Reading a nanobody interface on the restriction enzyme McrA, one edit at a time

The target is 5-methylcytosine-specific restriction enzyme A from Bacteroidota, an enzyme that cuts DNA carrying methylated cytosine; the chain used here may be a single domain of it. The binder is a nanobody of 124 residues. Everything said here about structure or binding comes from computed models of the complex, and none of it has been measured in a laboratory. Residues are numbered sequentially along each chain, so the nanobody positions do not follow the usual antibody schemes.

Target sequence: MPTNEKPKRNPKWNRDEIILALDLYFRIRPGQIHSSNPEVIALSILINKLPSFEDKPDQERYRNANGVSLKLSNFLAIDDSQEQKGMQSFSRLDQEIFNEFKDKKEILRNIVRKIKAALNDPEINLELQH

Starting binder sequence: QVQLVESGGGLVQAGGSLRLSCAASERTSSILKMGWFRQAPGKEREFVAAINWGGGITDYADSVKGRFTISRDNNKNTISLQMNSLKPEDTAVYYCAAFAEDADPDGFDIIVHWGQGTQVTVSS

Predicted starting complex, target first:
């Protein structure tokens, strides 16, 4: 009988997901970067509400609190202003988005508000995703 | 707003047991996850245990695994924390938390509602 092997990898983080995580990264201390932080748990729940057209072969691990915590740790590795070590396996997109907003945090907050507003209105959601 | 009421705290000797309960009000936004956090004097609030409302998946802090059990009663919007083999290090104020959808005119979010806390004291 053939084994029931699932594809290994969920989709890469897209820009909106990374923006939401970066906003949280700037609001918490490095010591709060863990899967048990209530803000990390809440962000995991929020990200799972975003519309997605990609397959999620590992739904159990898809953007769970551990995955969100790992993304925040990637930002810690990117962030030169912090002495604590982060996870060096960050993506090029992580670096690009961090550099885009590290000195523009008010603009970041406004984009986060737009993403959250789009969750209330499915037609706005579709426009934000192109 | 979700309103959370904890009960069941108290004083117990080391090795003893307590059962905490938390009831959520029925007139608030949709709850997706509930759990327990605790705060000892001079320390930051720390995670204890959580349970997904829909699927019953549980999660525990390493320090309480095998000693604490979280459970739920969907008919009453209530969770419980059975705490066995208690240690003086478990002494803290225990807070119920609910992770709920909050859709207001300006946006959707997931917010955390907190109870007022119940004191657990474990004497040596």
């Amino acid at each position: 009988m053939p084994t029931n092997e699932k594809p290994k990898r969920n989709p890469k983080w897209n820009r909106d997901e990374i923006i939401l995580a970066l906003d949280l990264y700037f609001r918490i201390r490095p010591g709060q970067i863990h899967s048990s932080n209530p803000e990390v748990i809440a962000l995991s729940i929020l990200i799972n509400k975003l519309p997605s057209f990609e397959d999620k072969p590992d739904q159990e691990r898809y953007r769970n609190a551990n995955g969100v915590s790992l993304k925040l740790s990637n930002f810690l590795a990117i962030d030169d202003s912090q002495e604590q070590k982060g996870m060096q396996s960050f993506s090029r997109l992580d670096q690009e988005i961090f550099n885009e907003f590290k000195d523009k945090k008010e603009i970041l907050r406004n984009i986060v508000r737009k993403i959250k507003a789009a969750l209330n209105d499915p037609e706005i959601n579709l426009e934000l995703q192109h | 707003q979700v309103q959370l009421v904890e009960s069941g705290g108290g004083l117990v000797q080391a090795g003893g047991s307590l059962r905490l309960s938390c009831a959520a009000s029925e007139r608030t936004s949709s709850i997706l996850k509930m759990g327990w956090f605790r705060q000892a004097p001079g320390k930051e609030r720390e995670f204890v245990a959580a349970i997904n409302w829909g699927g019953g998946i549980t999660d525990y802090a390493d320090s309480v695994k095998g000693r604490f059990t979280i459970s739920r009663d969907n008919n009453k919007n209530t969770i419980s924390l059975q705490m066995n083999s208690l240690k003086p290090e478990d002494t803290a104020v225990y807070y119920c938390a609910a992770f709920a959808e909050d859709a207001d005119p300006d946006g959707f979010d997931i917010i955390v509602h907190w109870g007022q806390g119940t004191q657990v004291t474990v004497s040596s």

In the starting model, the nanobody sits against two helical stretches of the target. The first, from P38 to K49, offers a greasy strip (P38, I41, A42, I45, L46) that ends in the positive charge of K49. The second, from R113 to N120, adds K116, L119 and the polar N120. Most of the contact comes from the binder's third loop, CDR3. Its F99 lies over P38, I41, A42 and I45, its I110 covers A42, I45 and L46, and its F108 rests on L46, K49 and L119. Around this oily center are charged pairs: binder E101 with target K49, and binder D109 with target K116. The backbones of D104 and G107 each hydrogen-bond to N120. L32 in CDR1 touches I45, and the framework residues F37, F47 and W114 reach P38 and S36 at the edge. This design is the first template.

The first variant carries D to L at position 109, in CDR3. In the template, D109 lies against target K116 and forms a salt bridge with it. The edit appears strongly detrimental to predicted binding. The model no longer settles on a placement for the binder, so there are no new contacts to read. A likely reason is that leucine, having no charge, cannot pair with the lysine. The template stays as it was.

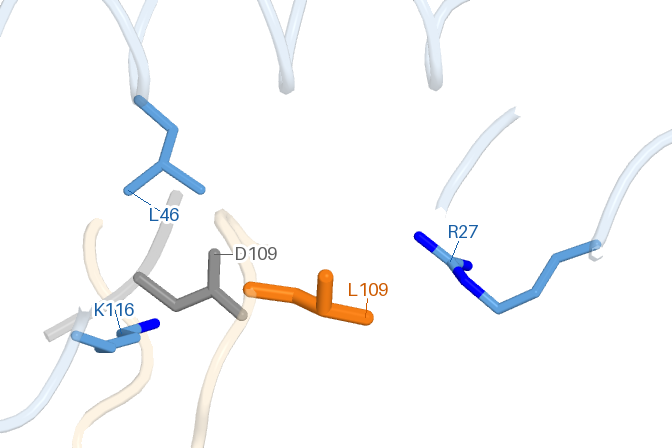
Close-up of D to L at position 109, with the old side chain in gray, the new one in orange and target residues R27, L46 and K116 in blue. Dashes in these pictures mark polar contacts in a single prediction; the description keeps to bonds found in a majority of the models.

Next comes E to A at position 101, also in CDR3, where the glutamate forms a salt bridge with target K49. The edit likely disfavors complex formation, and the predicted loss is large. Again no reliable arrangement of the two chains emerges. Alanine is small and uncharged, so the simplest inference is that K49 loses its partner and nothing takes its place. The template is kept.

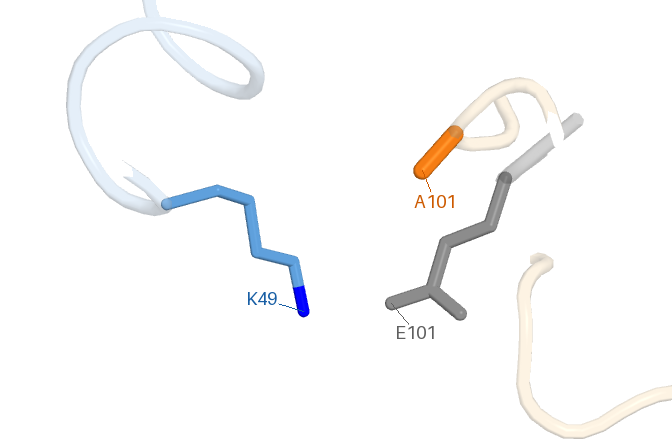
Close-up of E to A at position 101, laid onto the earlier design's pose, with target residue K49.

What is modeled in the following variant is F to R at position 99, and the phenylalanine it replaces spans P38, I41, A42 and I45 on the first helix. The edit appears to impair predicted binding to the target severely, and the modeled complex loses its definition. Arginine is long and positively charged, and this patch of the target is hydrophobic, which probably makes it a poor home for that charge. The template is again unchanged.

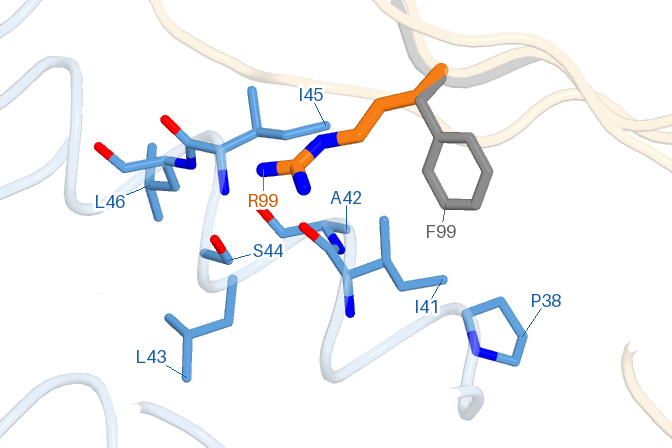
Close-up of F to R at position 99, laid onto the earlier design's pose, with target residues P38, I41, A42, L43, S44, I45 and L46.

Position 103, near the tip of CDR3, holds an alanine that only grazes target N120. The edit here is A to Y. Carrying it, the binder is improved in predicted binding relative to the template. The tyrosine now rests against N120, while the hydrogen bond from the backbone of G107 to that same residue disappears. The gain may come from the larger aromatic side chain, which covers surface that alanine leaves open. The variant with Y103 becomes the new template.

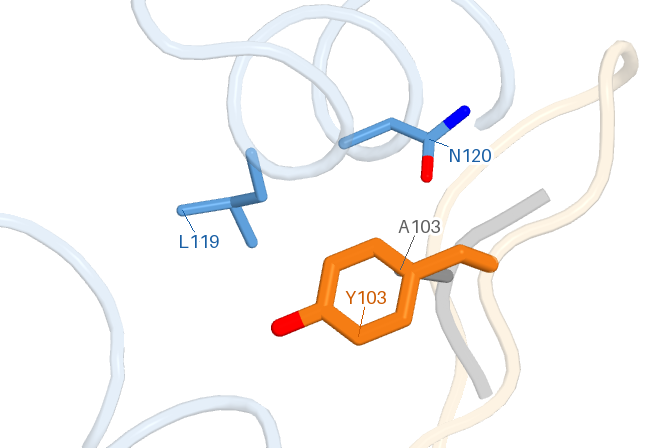
Close-up of A to Y at position 103, with target residues L119 and N120.

The next edit is L to E at position 32, in CDR1. In the current template, L32 makes only slight contact with target I45 and K49. The edit appears beneficial to predicted binding. E32 lies against I45 and forms a salt bridge with K49, so this lysine now has two acidic partners, E32 and E101. The opposite charges offer a plausible reason for the gain. Elsewhere, the backbone of F108 picks up a hydrogen bond to N120, and Y103 loosens its hold on that residue. The template now carries both Y103 and E32.

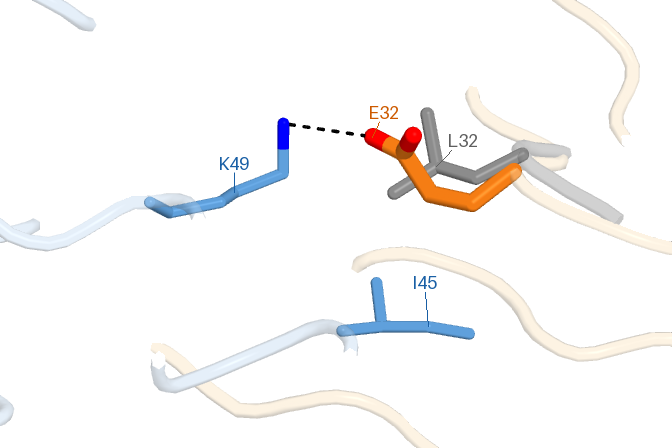
Close-up of L to E at position 32, with target residues I45 and K49.

F to L at position 108 tests a central CDR3 residue. F108 covers L46, K49 and L119, and its backbone hydrogen-bonds to the backbone of K116 and to N120. The edit likely leaves complex formation unaffected. L108 keeps the three side-chain contacts and the link to the K116 backbone, but the hydrogen bond to N120 is gone, and D109 no longer lies against K116. Leucine is hydrophobic too, which may be why the exchange is tolerated. With no predicted gain, F108 stays in the template.

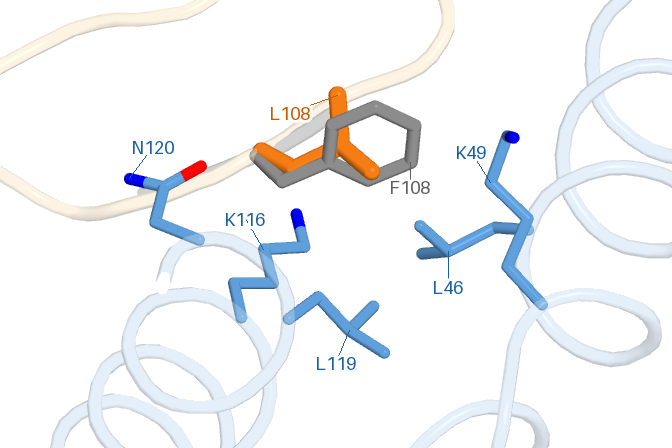
Close-up of F to L at position 108, with target residues L46, K49, K116, L119 and N120.

F to R at position 99 now returns, this time on a template that carries Y103 and E32. F99 still covers P38, I41, A42 and I45. What is modeled is the same exchange in a new setting, and it appears to impair predicted binding to the target, once more by a wide margin. The binder's position is again left unresolved. The two edits gained since the first attempt do not rescue it, which fits the idea that a positive charge is unwelcome on this oily patch. The template keeps F99.

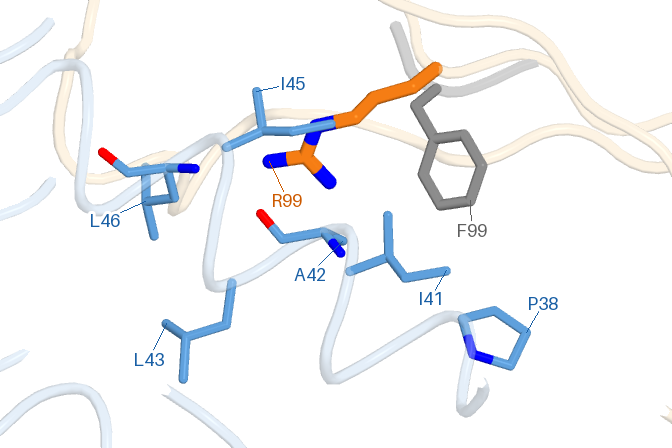
Close-up of F to R at position 99, laid onto the earlier design's pose, with target residues P38, I41, A42, L43, I45 and L46.

At position 104 the edit is D to S. The aspartate's recorded contact is a hydrogen bond from its backbone, not its side chain, to target N120. Carrying S104, the binder is improved in predicted binding relative to the template. The serine backbone keeps the bond to N120, while the one from the F108 backbone to N120 is lost. These contacts do not explain the improvement. They show only that the aspartate side chain is not needed for the bond at this position. S104 joins Y103 and E32 in the template.

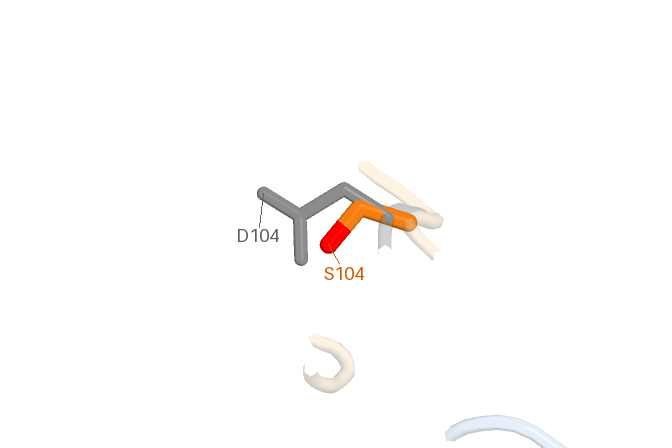
Close-up of D to S at position 104, with no target residue close enough to be drawn.

The G to K edit at position 54 lies in CDR2, where the glycine has no steady contact with the target. It appears inconsequential for predicted binding. The lysine finds no lasting partner either, so its added length and charge probably play out away from the interface. The template retains G54.

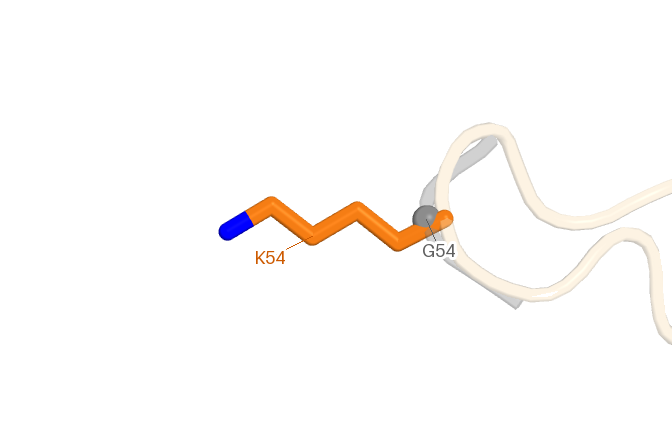
Close-up of G to K at position 54, with no target residue close enough to be drawn.

D to G at position 106 removes an acidic side chain from CDR3, one that comes only marginally near target R113. The edit likely leaves complex formation unaffected. G106 has equally faint contact with R113 and A117, and F108 gives up its contact with N120. Since the aspartate had no firm partner, its charge was probably contributing little. D106 remains.

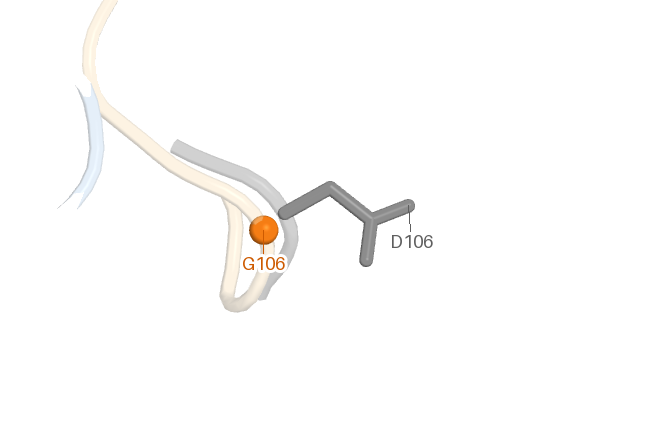
Close-up of D to G at position 106, with no target residue close enough to be drawn.

Position 101 is revisited with E to S. As before, E101 forms a salt bridge with target K49. What is modeled in this case appears to leave predicted binding to the target unaffected. S101 only brushes K49, and the salt bridge is gone. This differs sharply from E to A at the same position, but that edit was made on the starting design, which lacked E32. The second acid may now compensate, or serine may simply suit the site better than alanine; the two trials cannot separate these readings. E101 stays.

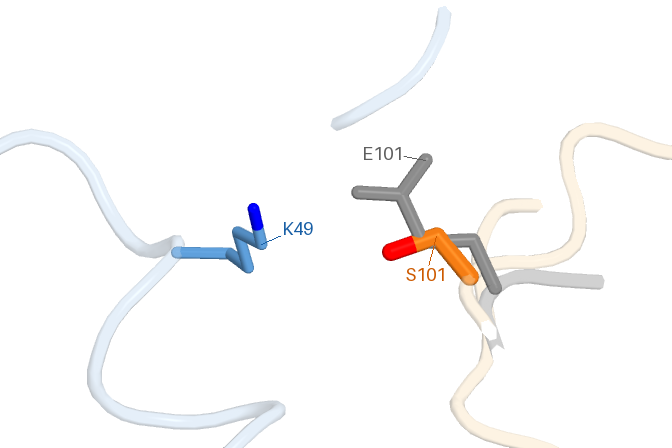
Close-up of E to S at position 101, with target residue K49.

G to V at position 107 puts a side chain where the template has none. G107 lies loosely near K116, A117 and N120. Carrying V107, the binder is unchanged in predicted binding relative to the template. The valine does settle against K116 and A117, but this extra contact brings no predicted advantage, and the contacts do not say why. The template keeps its glycine.

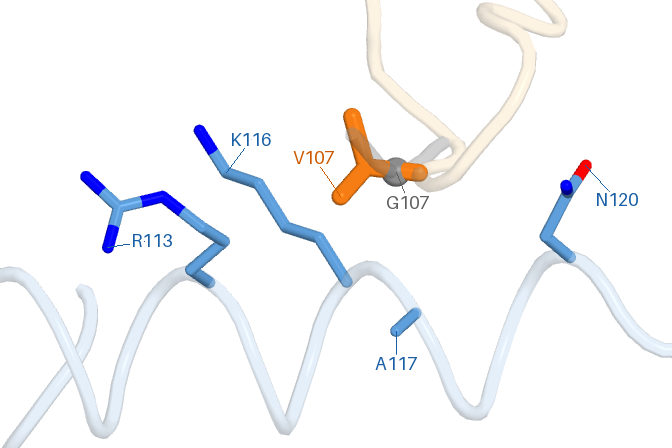
Close-up of G to V at position 107, with target residues R113, K116, A117 and N120.

A second exchange at position 108 is F to M. F108 now reaches L46, K49, L119 and N120, with its backbone bonded to that of K116. The edit appears inconsequential for predicted binding. M108 keeps everything except the contact with N120, and E101 moves against K49. As with leucine, a sizeable hydrophobic side chain seems to be enough here. F108 is retained.

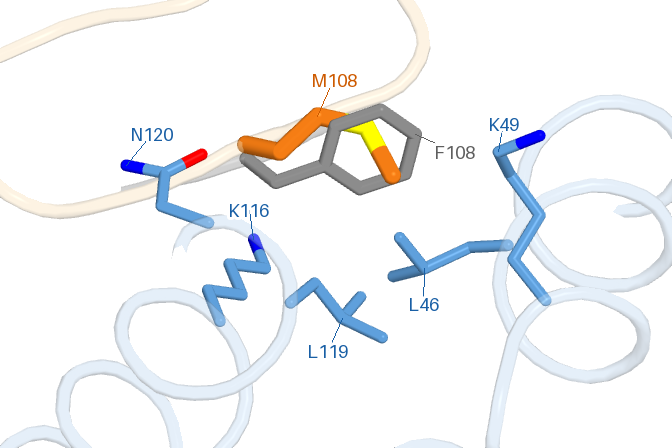
Close-up of F to M at position 108, with target residues L46, K49, K116, L119 and N120.

I to L at position 110 is a subtle edit, since the two side chains are equal in size and differ only in where they branch. I110 covers A42, I45 and L46. The edit likely disfavors complex formation, and by a large predicted margin. Yet L110 touches the same three residues, and E101 even gains contact with K49. The contact list therefore does not account for the loss; a poorer fit of the differently branched side chain is possible but unproven. I110 stays.

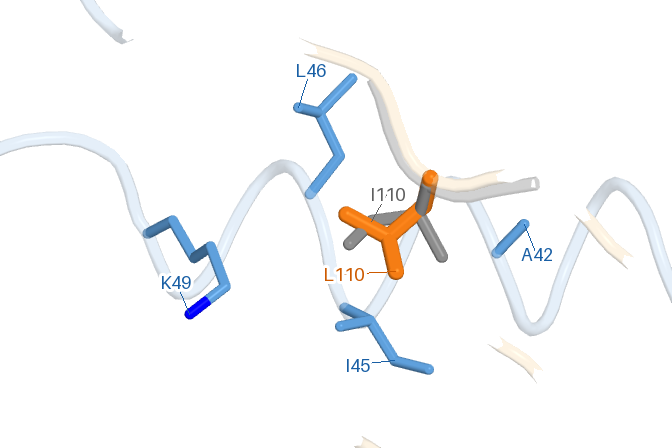
Close-up of I to L at position 110, with target residues A42, I45, L46 and K49.

Y to D at position 103 replaces the tyrosine introduced earlier, which by now touches N120 only lightly. What is modeled here appears to impair predicted binding to the target. D103 has no steady contact with it at all. The loss of the large aromatic side chain is one likely cause, though the added negative charge could also contribute. The template keeps Y103.

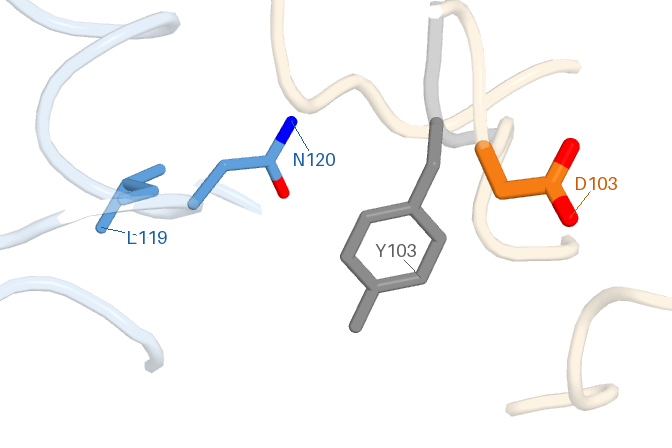
Close-up of Y to D at position 103, with target residues L119 and N120.

F to I at position 99 is a gentler exchange than arginine, as it keeps the site hydrophobic. F99 covers P38, I41, A42 and I45. Carrying I99, the binder is impaired in predicted binding relative to the template. The isoleucine still meets P38, I41 and A42 but misses I45. Binder K33 also leaves I45, F108 leaves N120, and V112 gains contact with target E39. Isoleucine is smaller than phenylalanine and lacks its flat ring, so it probably covers less of the patch.

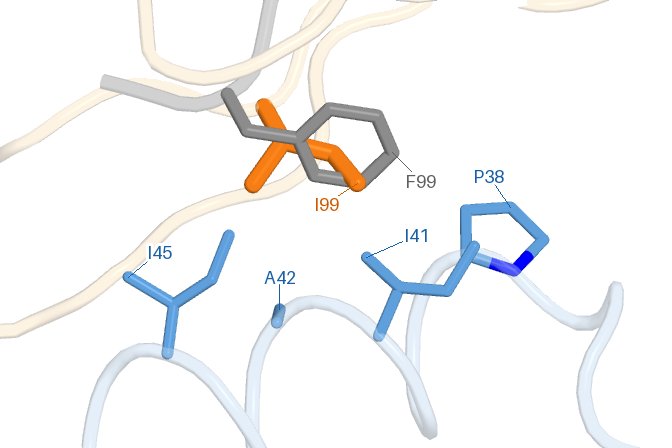
Close-up of F to I at position 99, with target residues P38, I41, A42 and I45.

The best design overall is thus the template carrying L to E at position 32, A to Y at position 103 and D to S at position 104. It is predicted to be far better than the starting design, and its modeled interface is confident.

Final binder sequence: QVQLVESGGGLVQAGGSLRLSCAASERTSSIEKMGWFRQAPGKEREFVAAINWGGGITDYADSVKGRFTISRDNNKNTISLQMNSLKPEDTAVYYCAAFAEDYSPDGFDIIVHWGQGTQVTVSS

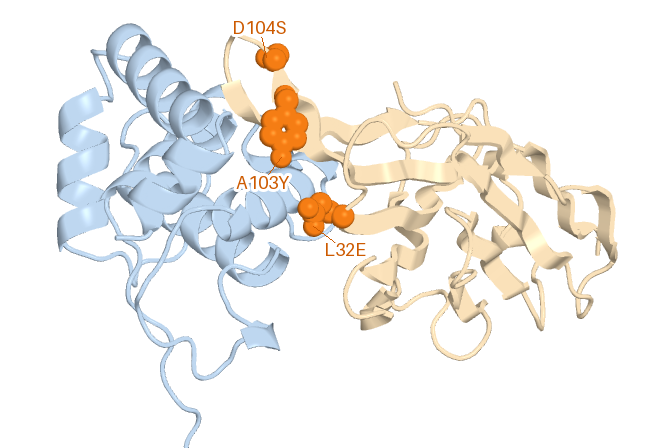
The whole final complex, with the target in pale blue, the binder in pale orange and the side chains that differ from the start shown as orange spheres.

Taken together, the predictions favor a binder that lays a hydrophobic center on the first helix and surrounds it with acids. Position 99 carries much of that center and wants a large aromatic side chain: isoleucine is predicted to be weaker, and arginine fails on both templates. Position 110 favors isoleucine, and even leucine is costly there for reasons the contacts do not reveal. Position 108 is more forgiving, accepting phenylalanine, leucine or methionine.

The target's lysines call for negative charge. An acid at 109 suits K116, and the one uncharged replacement tried, leucine, is predicted to fail. K49 is served by E32 and E101. The glutamate at 101 looks essential in the starting design but dispensable to serine once E32 is present, so how far each acid matters alone remains open. Near N120, tyrosine at 103 is favored over both alanine and aspartate, while serine at 104 is favored over aspartate without a clear cause. Positions 54, 106 and 107 tolerated the single edit tried at each, so they offer little predicted leverage so far. What to avoid, above all, is placing a positive charge on the oily patch around P38 to I45, or removing the acid that faces K116.